The surface this binder covers on its target, a bacterial amidase, runs from a long, mostly looped stretch with several acidic side chains, across a tryptophan and a tyrosine-bearing strand, to the greasy end of a helix. The binder is a 70-residue minibinder that lays its first helix along this surface, and every substitution below falls in that helix. All structures and binding effects here are computed, not measured.

Target sequence: MISDVLVVIDLQNGVNSVDYPLVHLESVLAGVNQRIASYRDAGKSVIFVQQVDEKLVIGSDAWALMPDMDSRQDDIYVNKTHANSFYKTELPAILAGLDVQKIEFCGAQTEYCVDTTVRFAHGLGFDCYMVRGLHTTADSDLMDAGTIMAHHESLWDKRFLTFL

Starting binder, the initial running best: FDPEERGLTKAEQRKVEPQRQVKDQAISKNRNGIRIKRHILKKEPDHPERAEMLAEIAQAQREIAALQAQ

This is the structural model for those sequences.
Amino acid sequence: MISDVLVVIDLQNGVNSVDYPLVHLESVLAGVNQRIASYRDAGKSVIFVQQVDEKLVIGSDAWALMPDMDSRQDDIYVNKTHANSFYKTELPAILAGLDVQKIEFCGAQTEYCVDTTVRFAHGLGFDCYMVRGLHTTADSDLMDAGTIMAHHESLWDKRFLTFL
Amino acid sequence: FDPEERGLTKAEQRKVEPQRQVKDQAISKNRNGIRIKRHILKKEPDHPERAEMLAEIAQAQREIAALQAQ
Repeated sequence: MISDVLVVIDLQNGVNSVDYPLVHLESVLAGVNQRIASYRDAGKSVIFVQQVDEKLVIGSDAWALMPDMDSRQDDIYVNKTHANSFYKTELPAILAGLDVQKIEFCGAQTEYCVDTTVRFAHGLGFDCYMVRGLHTTADSDLMDAGTIMAHHESLWDKRFLTFL
Repeated sequence: FDPEERGLTKAEQRKVEPQRQVKDQAISKNRNGIRIKRHILKKEPDHPERAEMLAEIAQAQREIAALQAQ
């Protein structure tokens, strides 16, 4: 199934670090690239969202999308300054202009920008979708990344999004 | 993706990649504005701001061309 748009959240070099490595990153990037290819084959847009802050400065290596991302000049790009991809960004106007109702999400980090964006999109009335496991995060003091991911998938399922 | 297939080493690709992405984002912002305005005008051909929106589309097209010439 292909939604009206694919939204790829914060798969940027500086989100992955030696001290807090994102789990399963290679397989997540490969899976996201397969989804990107499917959206292009269907003639649907891909939106890349990139976090901007003191560590993720526009134009820096840290801010840039990971080099393995299949991004193109024709894709849609949005910078954001908060976890919520809708907050003070062009994303609401872009989605309205594309007449979007169904959104597929993927990206990083599971419990931060992905969770916040999914919940807000649902609250705004969008039909939200995700392929299981196409999100990632790092271990925290309280939980390993795998537990964080599984916990959020259990919360999202049929409440905030439909898994594909 | 293989950096060698594109004629750049990994080190060279990392150096130019952020600059390319800044340019891509500037182009994207202009294209988004065009798409939004064209969508509005398609749904409402007699929109009160039609002339203004068409001028904004033309300006965005000029900006895209300037960015692509860099």

Problem: What does R14H, arginine to histidine, do to the starting design?

Solution: Predicted affinity is about unchanged. Binder Arg14 forms a salt bridge with target Asp61, whereas histidine rests against target Pro67. One contact may compensate for the other, and the start remains the running best.

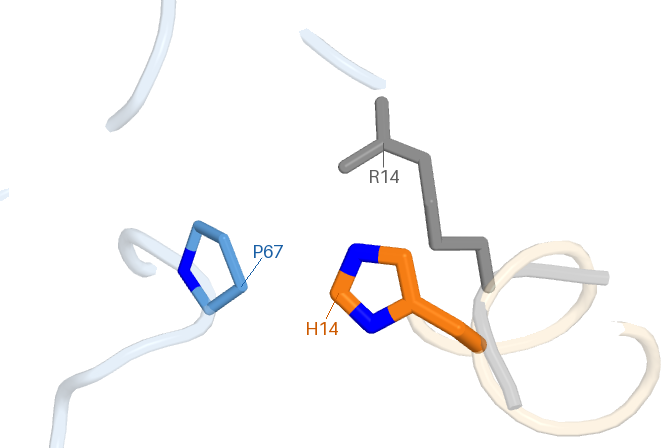
R14H beside target Pro67, with the old side chain in gray, the new one in orange and the target in blue. In every panel, a dashed line is a polar contact in that particular model; the text follows the consensus of the predictions, so the two can differ.

Problem: How does S28E, serine to glutamate, fare?

Solution: Computed binding goes down sharply. Binder Ser28 lies against target Tyr77 and hydrogen-bonds to its backbone. Glutamate is longer and lacks the hydroxyl, so it may not fit, but the variant has no reliable pose to confirm this.

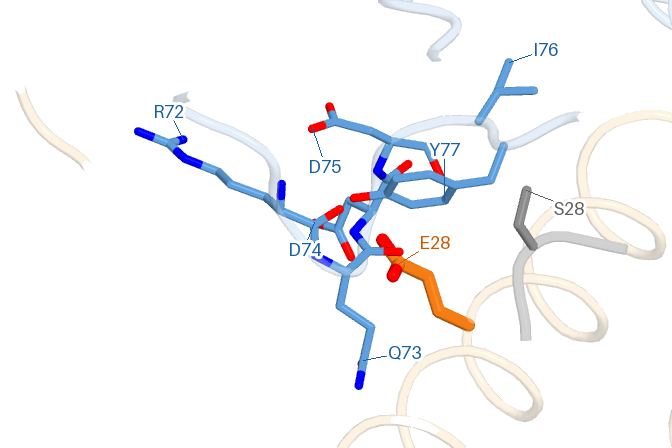
S28E laid onto the earlier pose, near target Arg72 through Tyr77.

Problem: What happens when Q21F replaces an amide with an aromatic ring?

Solution: Predicted affinity falls. Binder Gln21 hydrogen-bonds to target Gln50 and the Leu65 backbone while nestling against Trp63, Ala64 and Leu65. Phenylalanine cannot make those bonds, a plausible cause, although its placement is uncertain.

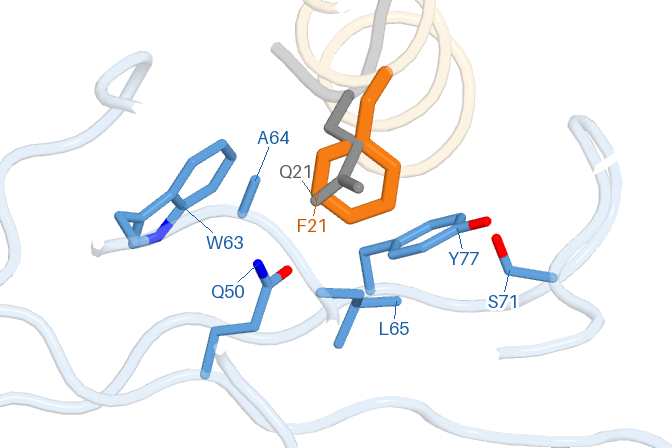
Q21F among target Gln50, Trp63, Ala64 and Leu65.

Problem: Does K29R, one positive side chain for another, matter?

Solution: The variant scores level with the running best. Binder Lys29 has no steady partner, and arginine only grazes target Glu90. Lysine stays.

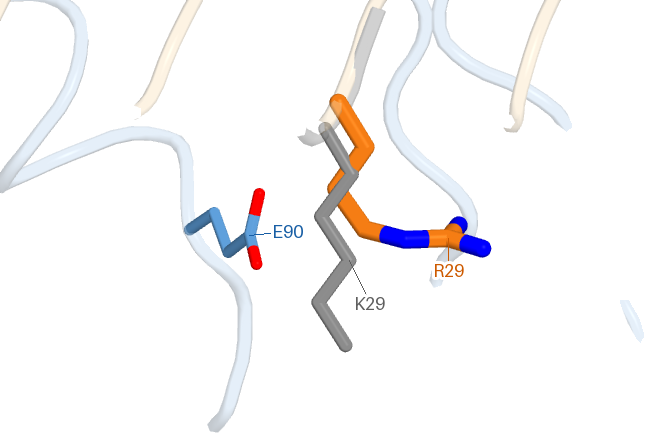
K29R near target Glu90.

Problem: What comes of I27V, which removes one carbon?

Solution: The predicted effect is neutral. Binder Ile27 leans on target Gln73, which valine scarcely reaches. That contact seems to count for little, and isoleucine is retained.

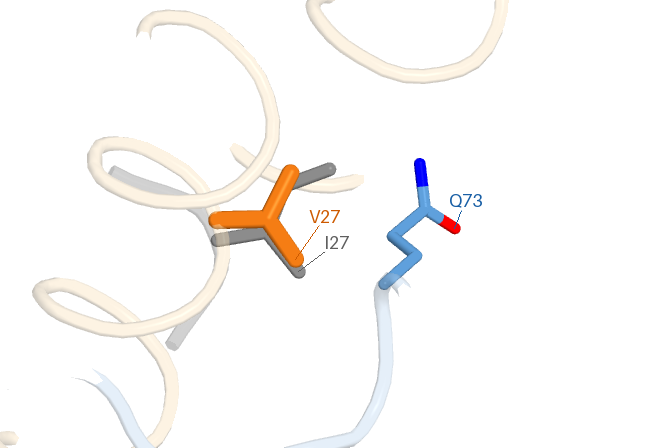
I27V next to target Gln73.

Problem: How does H39R, toward the far end of the helix, compare?

Solution: It scores far below the running best. Binder His39 sits against target Gly97, where the absent side chain lets a ring approach the backbone. Long, charged arginine may suit that spot poorly, though this complex cannot be modelled with confidence.

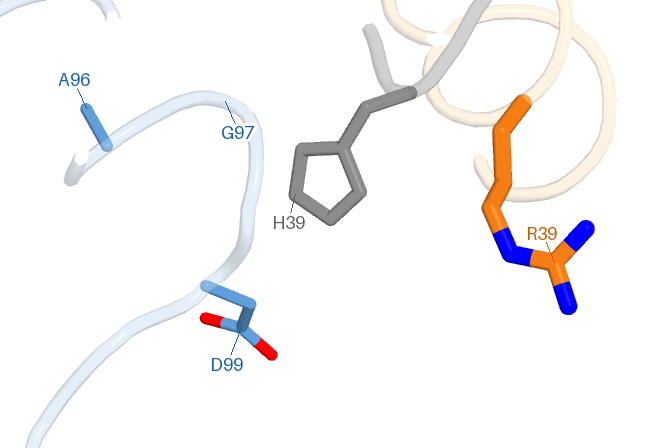
H39R laid onto the earlier pose, by target Ala96, Gly97 and Asp99.

Problem: What follows from R35L, arginine to leucine?

Solution: Predicted affinity rises greatly. Binder Arg35 touches target Leu98, while leucine fits against Ile94, Gly97 and Leu98. This nonpolar patch probably prefers compact hydrocarbon to a charge that is costly to pull out of water. Binder Lys29 also gains a salt bridge to target Glu90, and binder His39 reaches target Ala96. This variant becomes the running best.

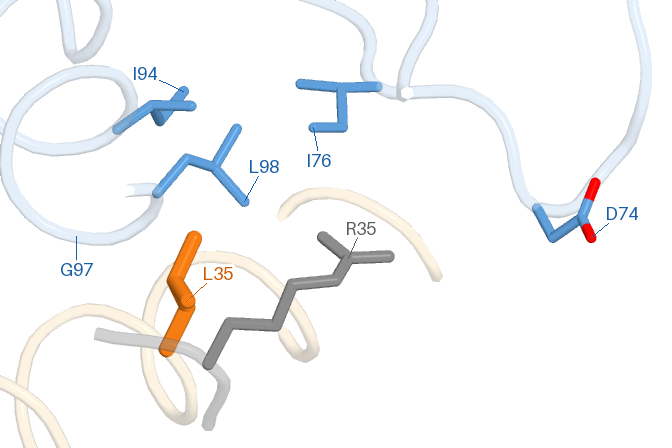
R35L with target Ile94, Gly97 and Leu98.

Problem: With that leucine in place, what does the charge reversal E17R do?

Solution: Computed binding goes up. Binder Glu17 has no stable contact, but arginine lies along target Leu65 and Pro67 and hydrogen-bonds to the backbone of Met66, Pro67 and Met69. Arginine can donate to backbone carbonyls as glutamate cannot, which likely explains the gain. The binder's Lys29 salt bridge and its Gln21 contact with target Ala64 are lost, but E17R is carried forward.

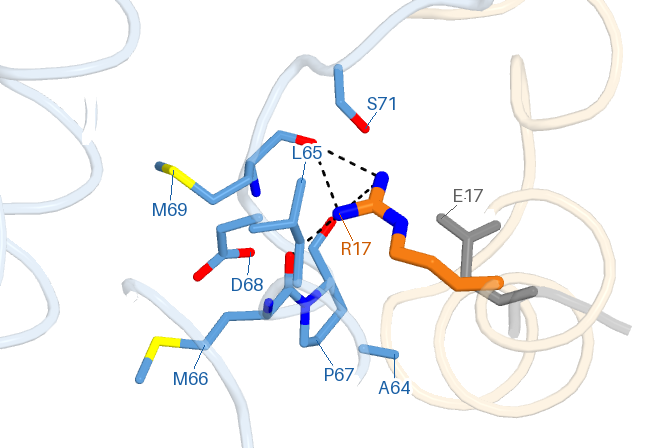
E17R along the target loop from Ala64 to Met69.

Problem: How does S28L, serine to a nonpolar leucine, turn out?

Solution: Predicted affinity decreases steeply. Leucine still touches target Tyr77, but serine's backbone hydrogen bond is gone and the binder adopts a different pose. Nonpolar contact apparently cannot stand in for the small hydroxyl.

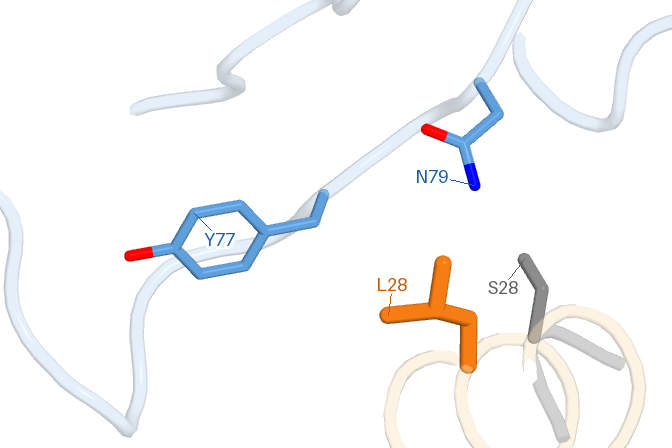
S28L near target Tyr77 and Asn79, with the old binder laid onto the new pose.

Problem: What is the effect of Q21I, glutamine to branched isoleucine?

Solution: The predicted effect is negative. Isoleucine keeps the contact with target Trp63 but gives up glutamine's hydrogen bonds to Gln50 and the Leu65 backbone. Binder Arg14 and Arg17 also lose contacts, while binder Asn32 gains a bond to target Glu90. Together with Q21F, this suggests that the amide matters.

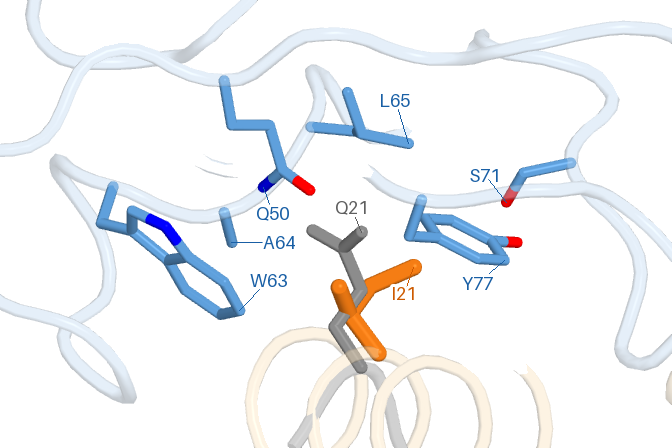
Q21I among target Gln50, Trp63 and Leu65.

Problem: Where does P18R, proline to arginine, land?

Solution: Computed binding holds about steady. Binder Pro18 touches target Ser60 and Ala64; arginine keeps Ser60 and hydrogen-bonds to the Gly59 backbone. Losses elsewhere, including a salt bridge from binder Lys10 to target Asp68, may cancel the new bond. Proline stays.

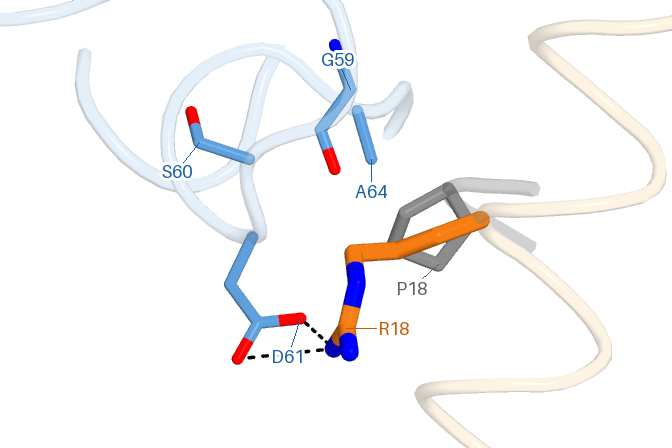
P18R by target Gly59, Ser60, Asp61 and Ala64.

Problem: What happens when R20E turns a positive charge negative?

Solution: Predicted affinity falls a long way. In the running best, binder Arg20 hydrogen-bonds to both the side chain and the backbone of target Ser71. Glutamate finds no lasting partner, the pose shifts, and binder Lys10 and Arg14 lose contacts. Repulsion from this acidic target loop may contribute.

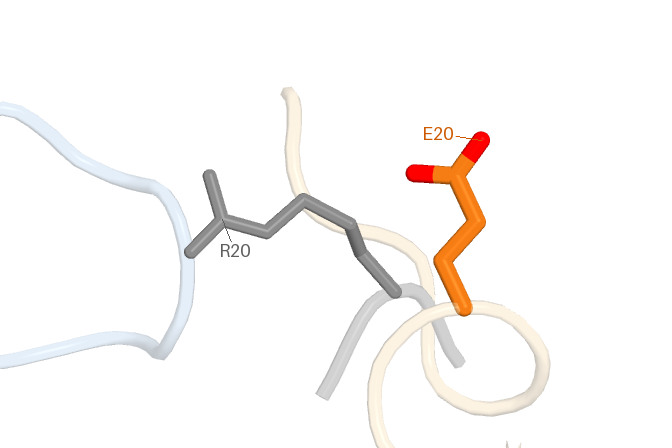
R20E with the old binder laid onto the new pose and no target residue close enough to draw.

Problem: How does Q25R, glutamine to arginine in mid-helix, perform?

Solution: The variant scores below the running best. Like binder Gln25, arginine bonds to target Gln50 and lies against Trp63 and Tyr77, but it misses the hydrogen bond to Asn79. The salt bridges of binder Lys10 and Arg14 also disappear. These losses seem to outweigh added packing by binder Pro18 and Gln21.

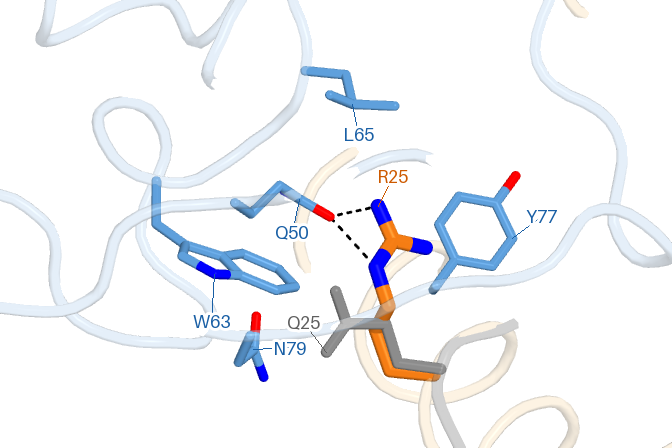
Q25R with target Gln50, Trp63, Tyr77 and Asn79.

Problem: What about S28D, which introduces a short acidic side chain?

Solution: The predicted effect is strongly negative. Aspartate stays against target Tyr77 without serine's bond to the backbone, and the binder shifts, gaining some contacts and shedding others. A carboxylate cannot donate a hydrogen bond as a hydroxyl can, so being short and polar appears insufficient.

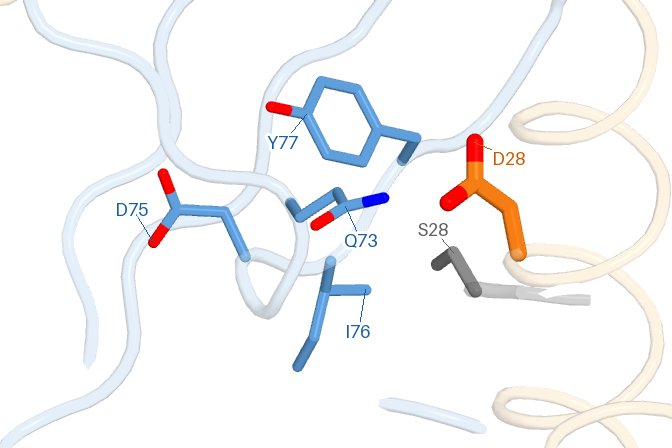
S28D near target Gln73, Asp75, Ile76 and Tyr77.

Problem: And S28F, an aromatic ring at the same position?

Solution: It scores far below the running best. Phenylalanine trades serine's hold on target Tyr77 for contact with Ile76 and Ile94, and binder Leu35 loses touch with target Gly97. Every replacement tried here is larger than serine and lacks its hydroxyl, so size, hydrogen bonding or both could be responsible.

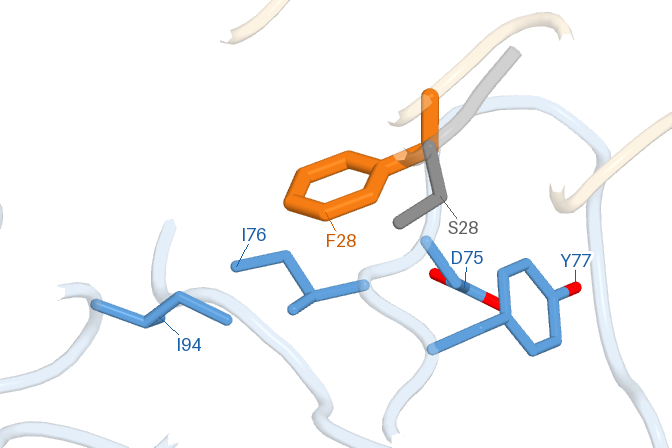
S28F beside target Ile76, Tyr77 and Ile94.

Problem: What does Q13R, glutamine to arginine early in the helix, change?

Solution: Predicted affinity increases. Binder Gln13 only brushes target Pro67, whereas arginine hydrogen-bonds to its backbone, probably thanks to its longer reach. Binder Asp2 also picks up target Arg72, while binder Arg20 loses its bond to the target's Ser71 side chain. Q13R joins the running best.

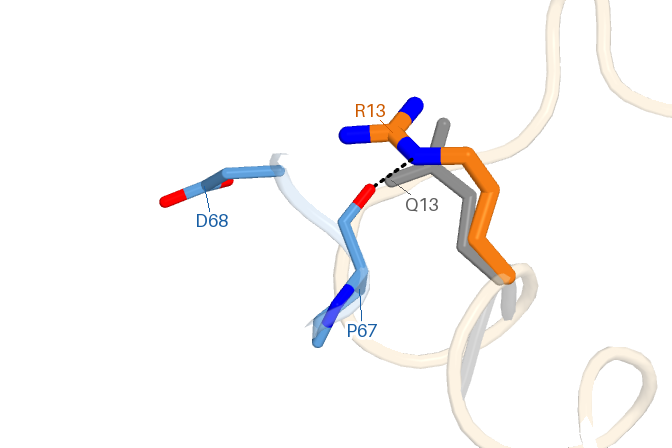
Q13R by target Pro67 and Asp68.

Problem: How does P18W, proline to tryptophan, fare?

Solution: Computed binding goes down. Tryptophan keeps proline's contacts with target Ser60 and Ala64, adds Gly59 and Asp61, and hydrogen-bonds to the backbone of Gly59 and Ser60. These local contacts do not explain the decline. The cost may lie at the binder's N-terminus, where Phe1 and Asp2 let go of target Asp70 and Arg72. Proline is kept.

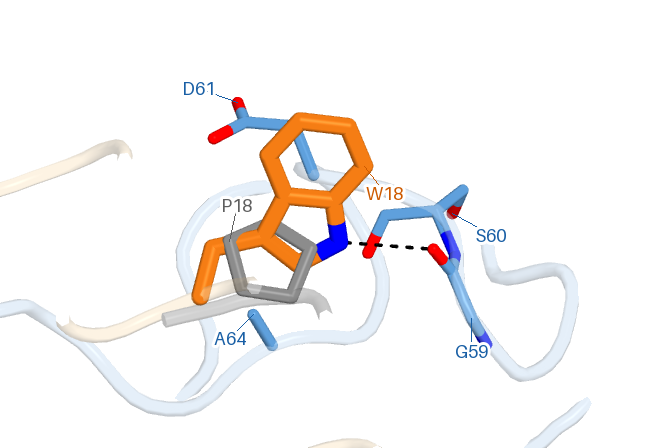
P18W with target Gly59, Ser60, Asp61 and Ala64.

The best design overall is Q13R+E17R+R35L. Its predicted affinity is far above that of the start, and its interface is modelled with confidence.

Final sequence: FDPEERGLTKAERRKVRPQRQVKDQAISKNRNGILIKRHILKKEPDHPERAEMLAEIAQAQREIAALQAQ

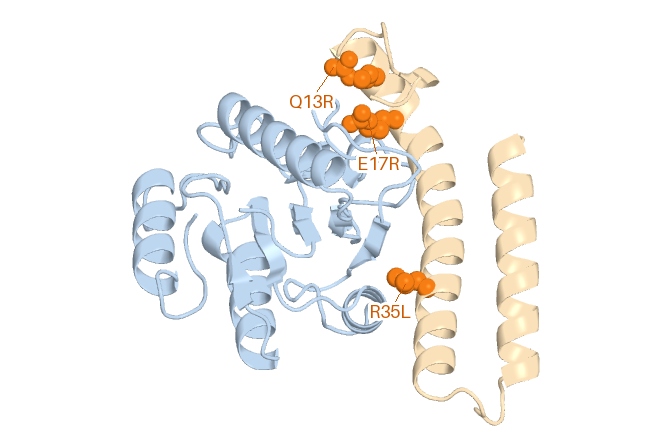
The final complex, with the target in pale blue, the binder in pale orange and the Q13R+E17R+R35L side chains as orange spheres.

The predictions favor a helix with a precisely matched polar middle. Binder Gln21 and Gln25 lie against target Trp63 and together hydrogen-bond to target Gln50, Asn79 and the Leu65 backbone, while the small binder Ser28 bonds to the backbone of target Tyr77. Toward the helix's start, they favor arginine at binder positions 13, 17 and 20, reaching the backbone of the target loop from Met66 to Ser71. Toward its end, they favor nonpolar leucine at 35, against target Ile94, Gly97 and Leu98, and histidine over arginine at 39.

The modest or neutral choices are the replacements tried at binder positions 14, 27 and 29, and arginine at 18. The predictions argue against anything bulkier than serine at 28, hydrophobic replacements at 21, arginine at 25, a negative charge at 20 and tryptophan at 18, where extra local contacts come with losses elsewhere along the interface.